# Varying a minibinder against an ASCH domain-containing protein

Our target is an ASCH domain-containing protein from Micrococcales.

Here is its sequence: MGACSHPDSAPQRLLRFHPGYYESTVSGQKTLTVRWQESHSPGPALAYFEHTEHGPLPVDITSVDTCRLSELTPQLLHLREGSSVDSYVANLRKHYPTMPQDARVDIVTFRLSAPNI

And here is our starting minibinder: SAQLRELLAMGKMWIKEGASGEDLYYAIIALAHAAGIKLTKRQKELLEKYKNDAEIMKKYAEKMVAKAEKVAAQ

Here is the predicted structure of the unmutated complex.
Amino acid sequence: MGACSHPDSAPQRLLRFHPGYYESTVSGQKTLTVRWQESHSPGPALAYFEHTEHGPLPVDITSVDTCRLSELTPQLLHLREGSSVDSYVANLRKHYPTMPQDARVDIVTFRLSAPNI
Amino acid sequence: SAQLRELLAMGKMWIKEGASGEDLYYAIIALAHAAGIKLTKRQKELLEKYKNDAEIMKKYAEKMVAKAEKVAAQ
């Protein structure tokens, strides 16, 4: 029964992030994340930065858009000049080692509910 | 504090909706942090022990919401 996602699962209310994304998320620069086999929907959620002393932050998930990995573009991912979709996906596969070659993923767009400072 | 008030609204909504124990666990941590409430070692141990028990976590979340409301009222 491993890490199999149940299709009828209630939407998750937690976005887990590698600690390296804390500063970009707090500044508002990071406004999306790509998830595989994580059920999310628009609405209130918490952003939790693993292995940090920061408390979970309130965020608002503003949209969830499903697509295949082959359909990703730099524009969809808000990539800056010189960054590639291939590099983004390679990093994504570190987080999801069993993700299929052309998996269906969700682009989860969010913003802080109570802006910092 | 706008962050604390947002977390209070979220926590109350999640308690009412019967959110999972794990969701409530993180809501409790977020509320404590935003309200400046230090959790004792025992409190942290109990939260970890019952993280997946929605009924117990609901009770813990209700207590934290009450404490955080007092902080927000000051």

Every structure and binding effect here is a computed estimate that only experiments could confirm.

## L7Q/Y26F

We begin with a polar glutamine replacing leucine in the binder's first helix, and a tyrosine losing its hydroxyl in the second. The start cannot be placed reliably on the target, so their original contacts are unknown. Set against it, the mutant's predicted binding is inferior. Its placement is also uncertain, and the start remains our working design.

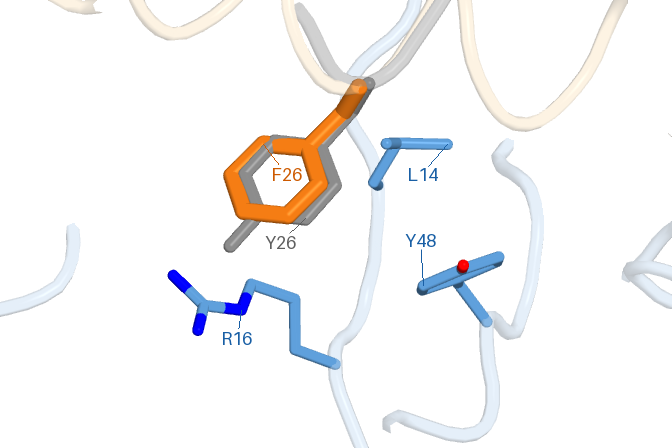
Y26F near target L14, R16 and Y48, with the earlier binder overlaid on the new pose (old side chain gray, new orange, target blue). Only one of the repeated predictions is pictured each time, with dashes for its possible hydrogen bonds; the discussion ignores those that don't recur across predictions.

## E17I

Next, a first-helix glutamate with no known partner becomes a hydrophobic isoleucine. This mutant is predicted to bind less avidly than the working design. Losing the charge may matter, but we have no dependable structure to check.

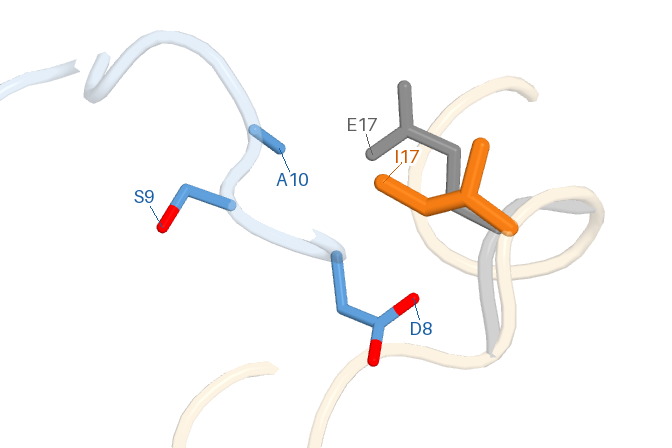
E17I near target D8, S9 and A10, with the earlier binder overlaid.

## Q3R/A27M

Now we lengthen one side chain on each of these helices, again without knowing the old contacts. The model suggests that Q3R/A27M leaves affinity higher than before, so it becomes our working design.

A credible complex appears, with binder R3 against target P58 and binder M27 against target L46. Methionine plausibly reaches a hydrophobic surface that alanine cannot, though neither mutation can take the credit alone.

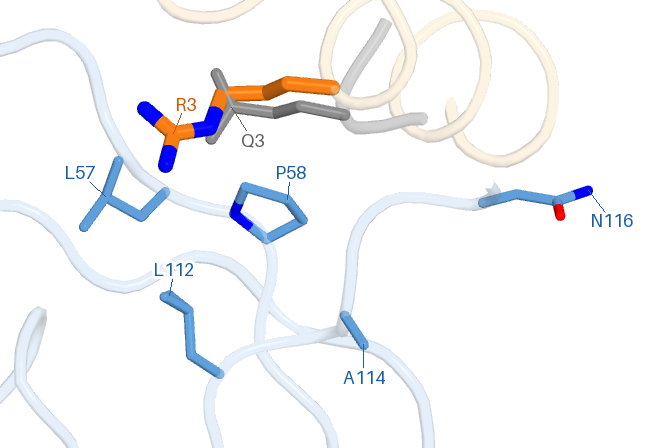
Q3R among target L57, P58, L112, A114 and N116.

## A30G

Binder A30, on the second helix, rests against target L46 and P56. Per the model, replacing it with glycine probably impairs recognition. The docking becomes uncertain again. Glycine removes the contacting methyl group and tends to loosen helices, and either could explain the loss.

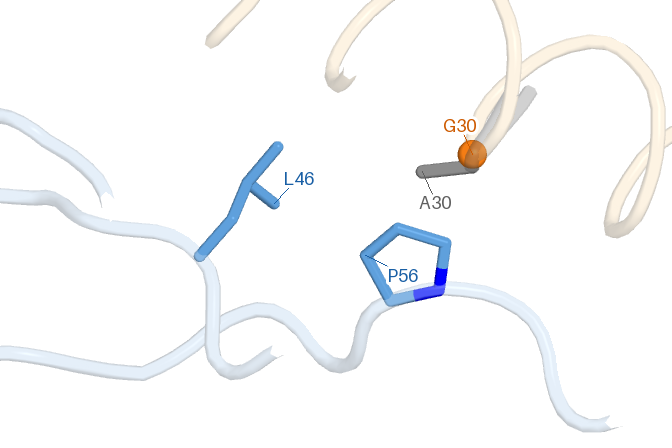
A30G beside target L46 and P56.

## R3K/M27R

Here lysine replaces the arginine touching target P58, and arginine replaces the methionine touching target L46. The predicted effect on binding is strongly detrimental. No reliable arrangement emerges. Forcing a charge against leucine is a reasonable suspect, but R3K may contribute.

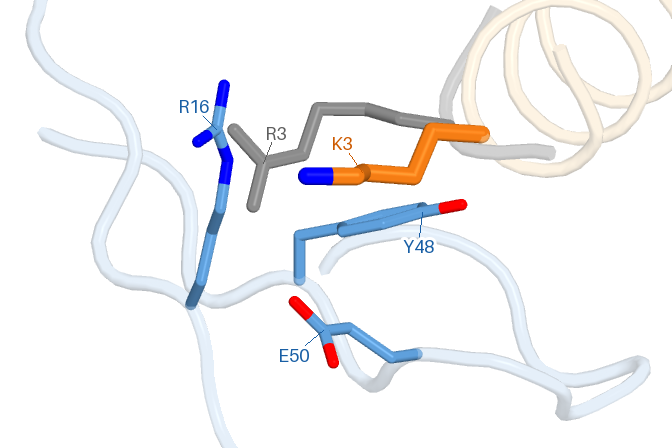
R3K near target R16, Y48 and E50, with the earlier binder overlaid.

## M10F/Y26Q

Binder M10, on the first helix, covers target P44, A45 and P58. Binder Y26 lies against target L14, R16 and Y48, hydrogen-bonding to that arginine. When we compare M10F/Y26Q with the working design, its computed binding is far inferior.

The new contacts are unresolved. A rigid ring may fit poorly where methionine could bend, and glutamine gives up a broad aromatic face.

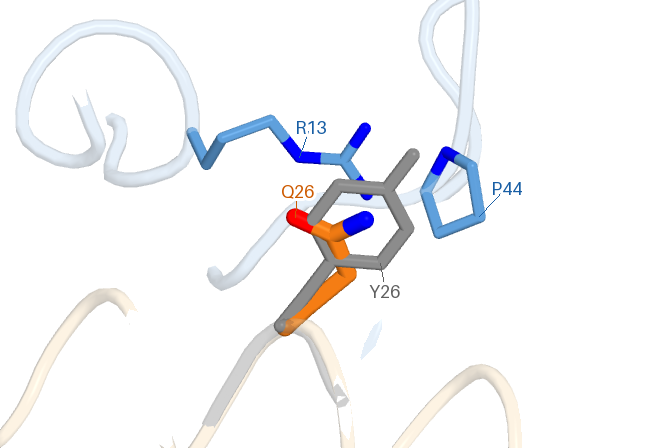
Y26Q near target R13 and P44, with the earlier binder overlaid.

## W14I

On the first helix, binder W14 spans target R13, A45 and L46. With isoleucine there, the mutant is expected to bind much less avidly than the working design. It finds no convincing position on the target, perhaps because the smaller side chain cannot bridge those residues.

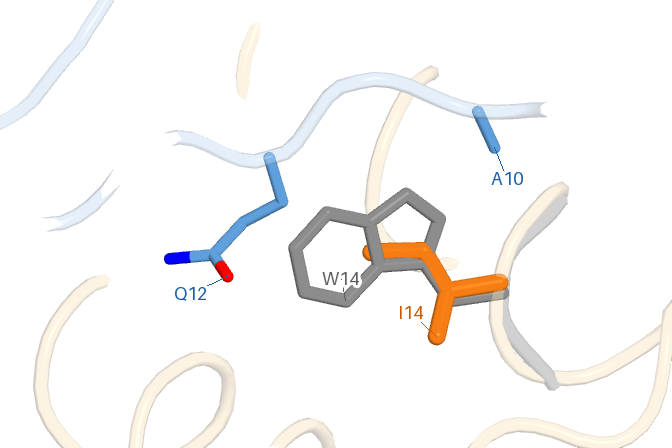
W14I near target A10 and Q12, with the earlier binder overlaid.

## E6R/A30I

This pair reverses the charge of binder E6, which meets target P58 and S113 from the first helix, and enlarges binder A30, next to target L46 and P56. The model puts affinity far lower than before. We get no trustworthy complex, so crowding at position 30 is only a guess.

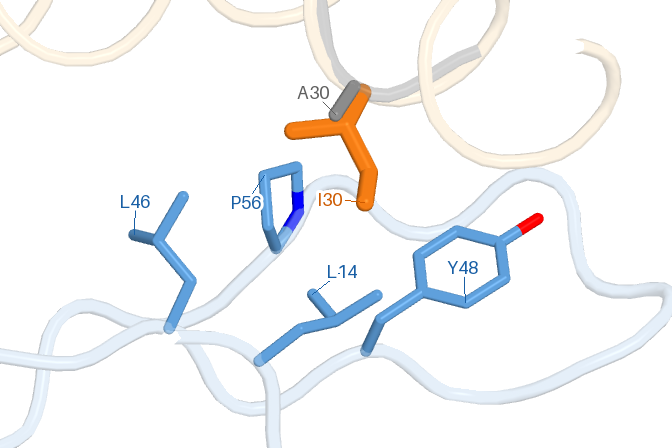
A30I near target L14, L46, Y48 and P56, with the earlier binder overlaid.

## A9R/I29Y

Binder A9, on the first helix, has no lasting target contact, while I29, on the second, touches target P56. Per the model, A9R/I29Y probably enhances recognition greatly, and we carry both forward.

R9 still has no steady partner and Y29 only grazes target P56, so their contacts hardly explain the gain. Elsewhere, binder M10, A19 and E22 pick up target L46, R13 and L14, respectively, while binder E22 and Y26 release target R16. The binder may have settled differently as a whole.

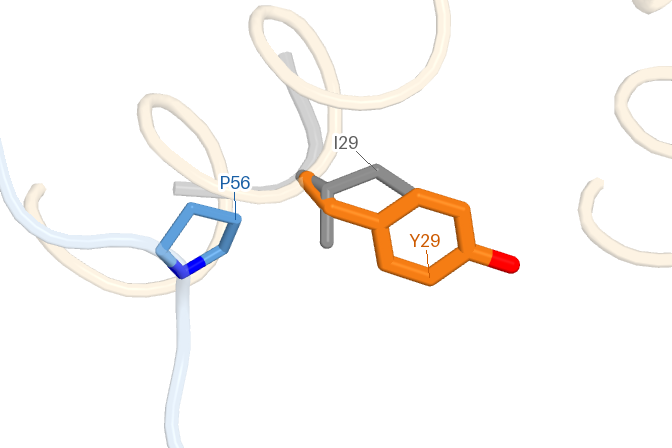
I29Y beside target P56.

## R3Q

What if binder R3, lying against target P58, returns to glutamine? The computed effect on binding is detrimental, so arginine stays. Glutamine touches the same proline, leaving the difference unexplained by contacts.

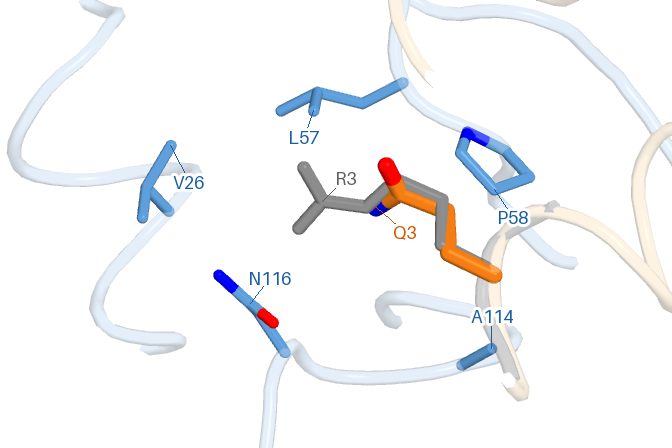
R3Q among target V26, L57, P58, A114 and N116.

## E6Y/W14F

Tyrosine now replaces the glutamate beside target P58 and S113, and phenylalanine replaces the tryptophan across target R13, A45 and L46. Against the working design, predicted binding proves far inferior.

Binder Y6 keeps both neighbors and adds a hydrogen bond to target S113, but F14 retains only target R13. Binder D23 also loses its salt bridge to that arginine, although bonds to target R16 return. The smaller ring's lost coverage is a plausible cause.

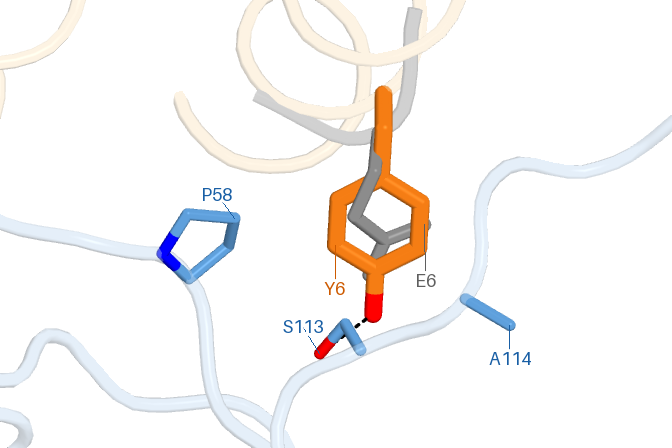
E6Y beside target P58, S113 and A114.

## A2E/A30G

Two binder alanines change here: A2, which brushes target A114 from the start of the first helix, and A30, against target L46 and P56. We expect this mutant to bind far less avidly than the working design.

Binder E2 reaches target P115, but G30 loses target L46 and scarcely meets P56. That fits the earlier result for A30G alone, though A2E may add to the cost.

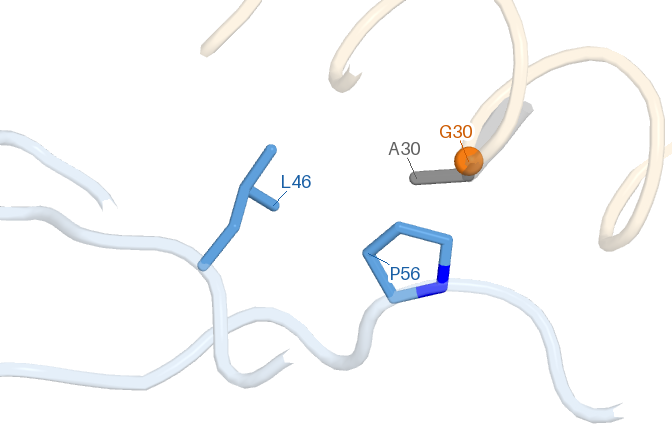
A30G next to target L46 and P56.

## D23E

On the second helix, binder D23 forms a salt bridge with target R13. Glutamate keeps the charge and adds one methylene. The model suggests that this leaves affinity higher than before, and D23E joins the working design.

E23 preserves the bridge, hydrogen-bonds to the backbone of target R13 and touches target L14. Extra reach seems to pay, even as binder A19 eases away from the arginine.

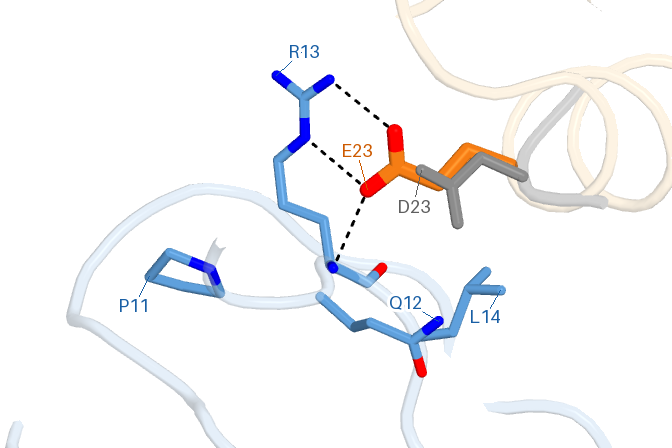
D23E alongside target P11, Q12, R13 and L14.

## E6L/A19Y

Binder E6 now leans on target S113, and A19, in a binder loop, skims target R13. According to the model, E6L/A19Y probably impairs recognition.

L6 adds contact with target P58 and Y19 lies against target R13, but binder E17 and E23 both lose their salt bridges to that arginine. The added packing may not repay the lost charge pairing.

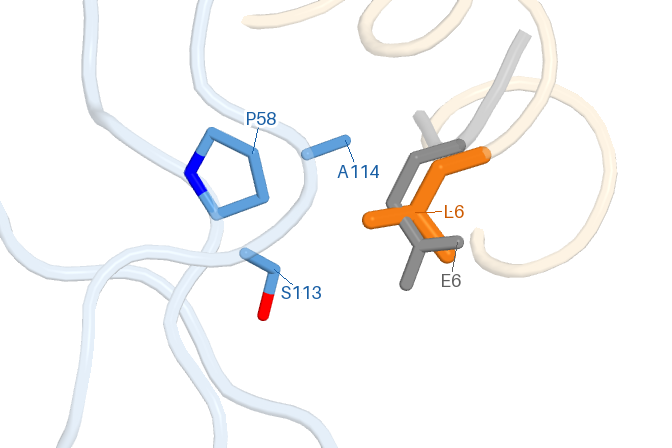
E6L beside target P58, S113 and A114.

## R3Q/L24M

Glutamine again replaces the arginine at target P58, while methionine replaces second-helix L24, which has no stable target contact. The predicted effect is roughly neutral, and we keep neither. Q3 still meets the proline and M24 gains no partner. Why R3Q hurt earlier while this pair does not is unclear.

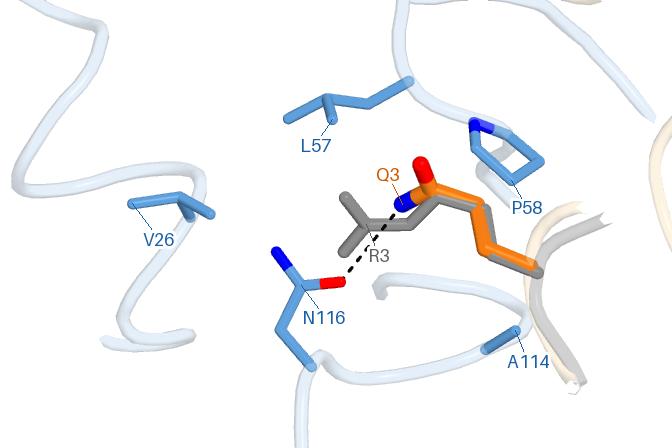
R3Q near target V26, L57, P58, A114 and N116.

## R3V

The same arginine, against target P58, now becomes a short, uncharged valine. Set beside the working design, the mutant's modelled binding is indistinguishable, and R3 stays. Valine also reaches the proline, suggesting that a positive charge is dispensable here.

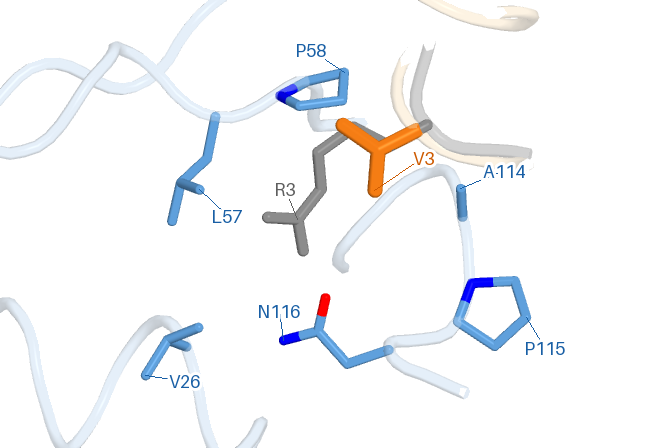
R3V among target V26, L57, P58, A114, P115 and N116.

## W14V

We return to the tryptophan covering target R13, A45 and L46, and substitute valine. The mutant is predicted to bind much less avidly than the working design. V14 holds only the arginine, as phenylalanine did, supporting the idea that tryptophan's large ring is needed to reach the target strand.

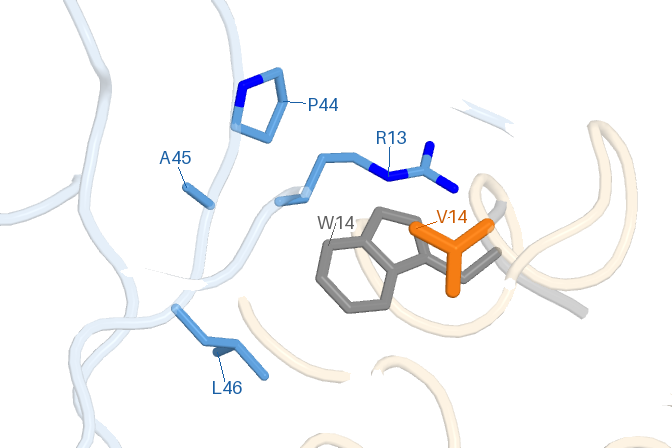
W14V facing target R13, P44, A45 and L46.

## E23D/Y26F

This pair shortens binder E23, which grips target R13 and touches L14, and removes the hydroxyl from binder Y26, against target L14, Y48 and P56. Modelled affinity ends up far lower than before.

D23 keeps the salt bridge but loses the backbone hydrogen bond and target L14, while F26 trades target P56 for R16. Binder K51 also approaches target R16, a possible repulsion. Both mutations could contribute.

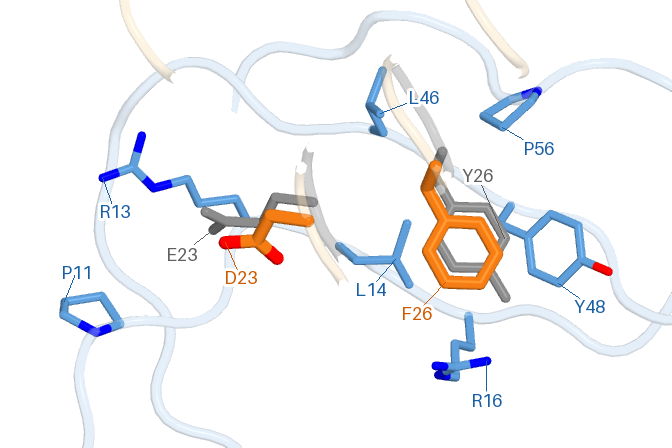
E23D/Y26F among target P11, R13, L14, R16, L46, Y48 and P56.

## R3K/E23D

Both swaps preserve charge, at binder R3 beside target P58 and binder E23 beside target R13 and L14. Per the model, they probably impair recognition severely.

K3 still meets the proline, but D23 again lacks the backbone bond and leucine contact, and binder W14 loses target A45. Charge alone appears insufficient, though we cannot separate lysine's share.

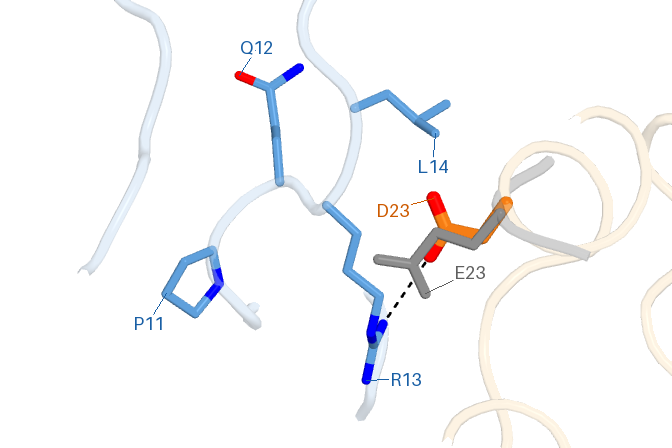
E23D alongside target P11, Q12, R13 and L14.

## Q3R/A9R/D23E/A27M/I29Y

Our best design carries these five mutations. It has a confidently modelled interface and is predicted to bind far better than the start.

Its sequence is: SARLRELLRMGKMWIKEGASGEELYYMIYALAHAAGIKLTKRQKELLEKYKNDAEIMKKYAEKMVAKAEKVAAQ

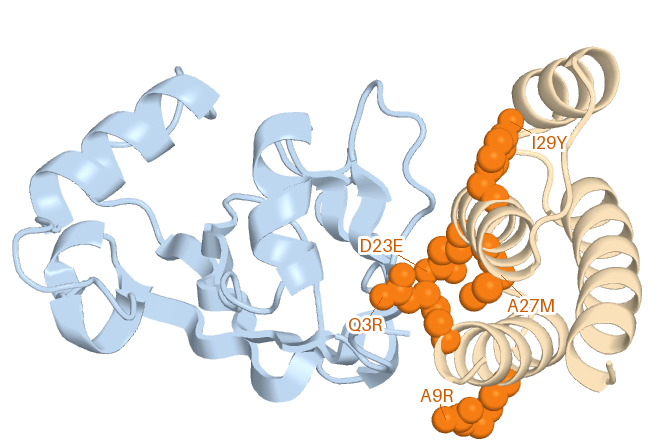
The final complex, with the target pale blue, the binder pale orange and side chains differing from the start as orange spheres.

So what does this target want? The predictions favor two helices covering a largely hydrophobic surface. Around target L46 sit the binder's flexible M10 and M27, broad W14 and small A30. Aromatic Y26 covers target L14, Y48 and P56, and binder L7 meets target P58. Binder R9 and Y29 are favored as a pair, while position 3 accepts arginine or valine.

At target R13, the predictions favor glutamates at binder positions 17 and 23, the latter long enough to reach the backbone. They argue against shrinking W14, shortening E23, making position 17 hydrophobic or putting glycine at 30. More tentatively, since these mutations come only in pairs, they disfavor replacing E6, L7, M10 or Y26, a charge at 27 and bulk at 30.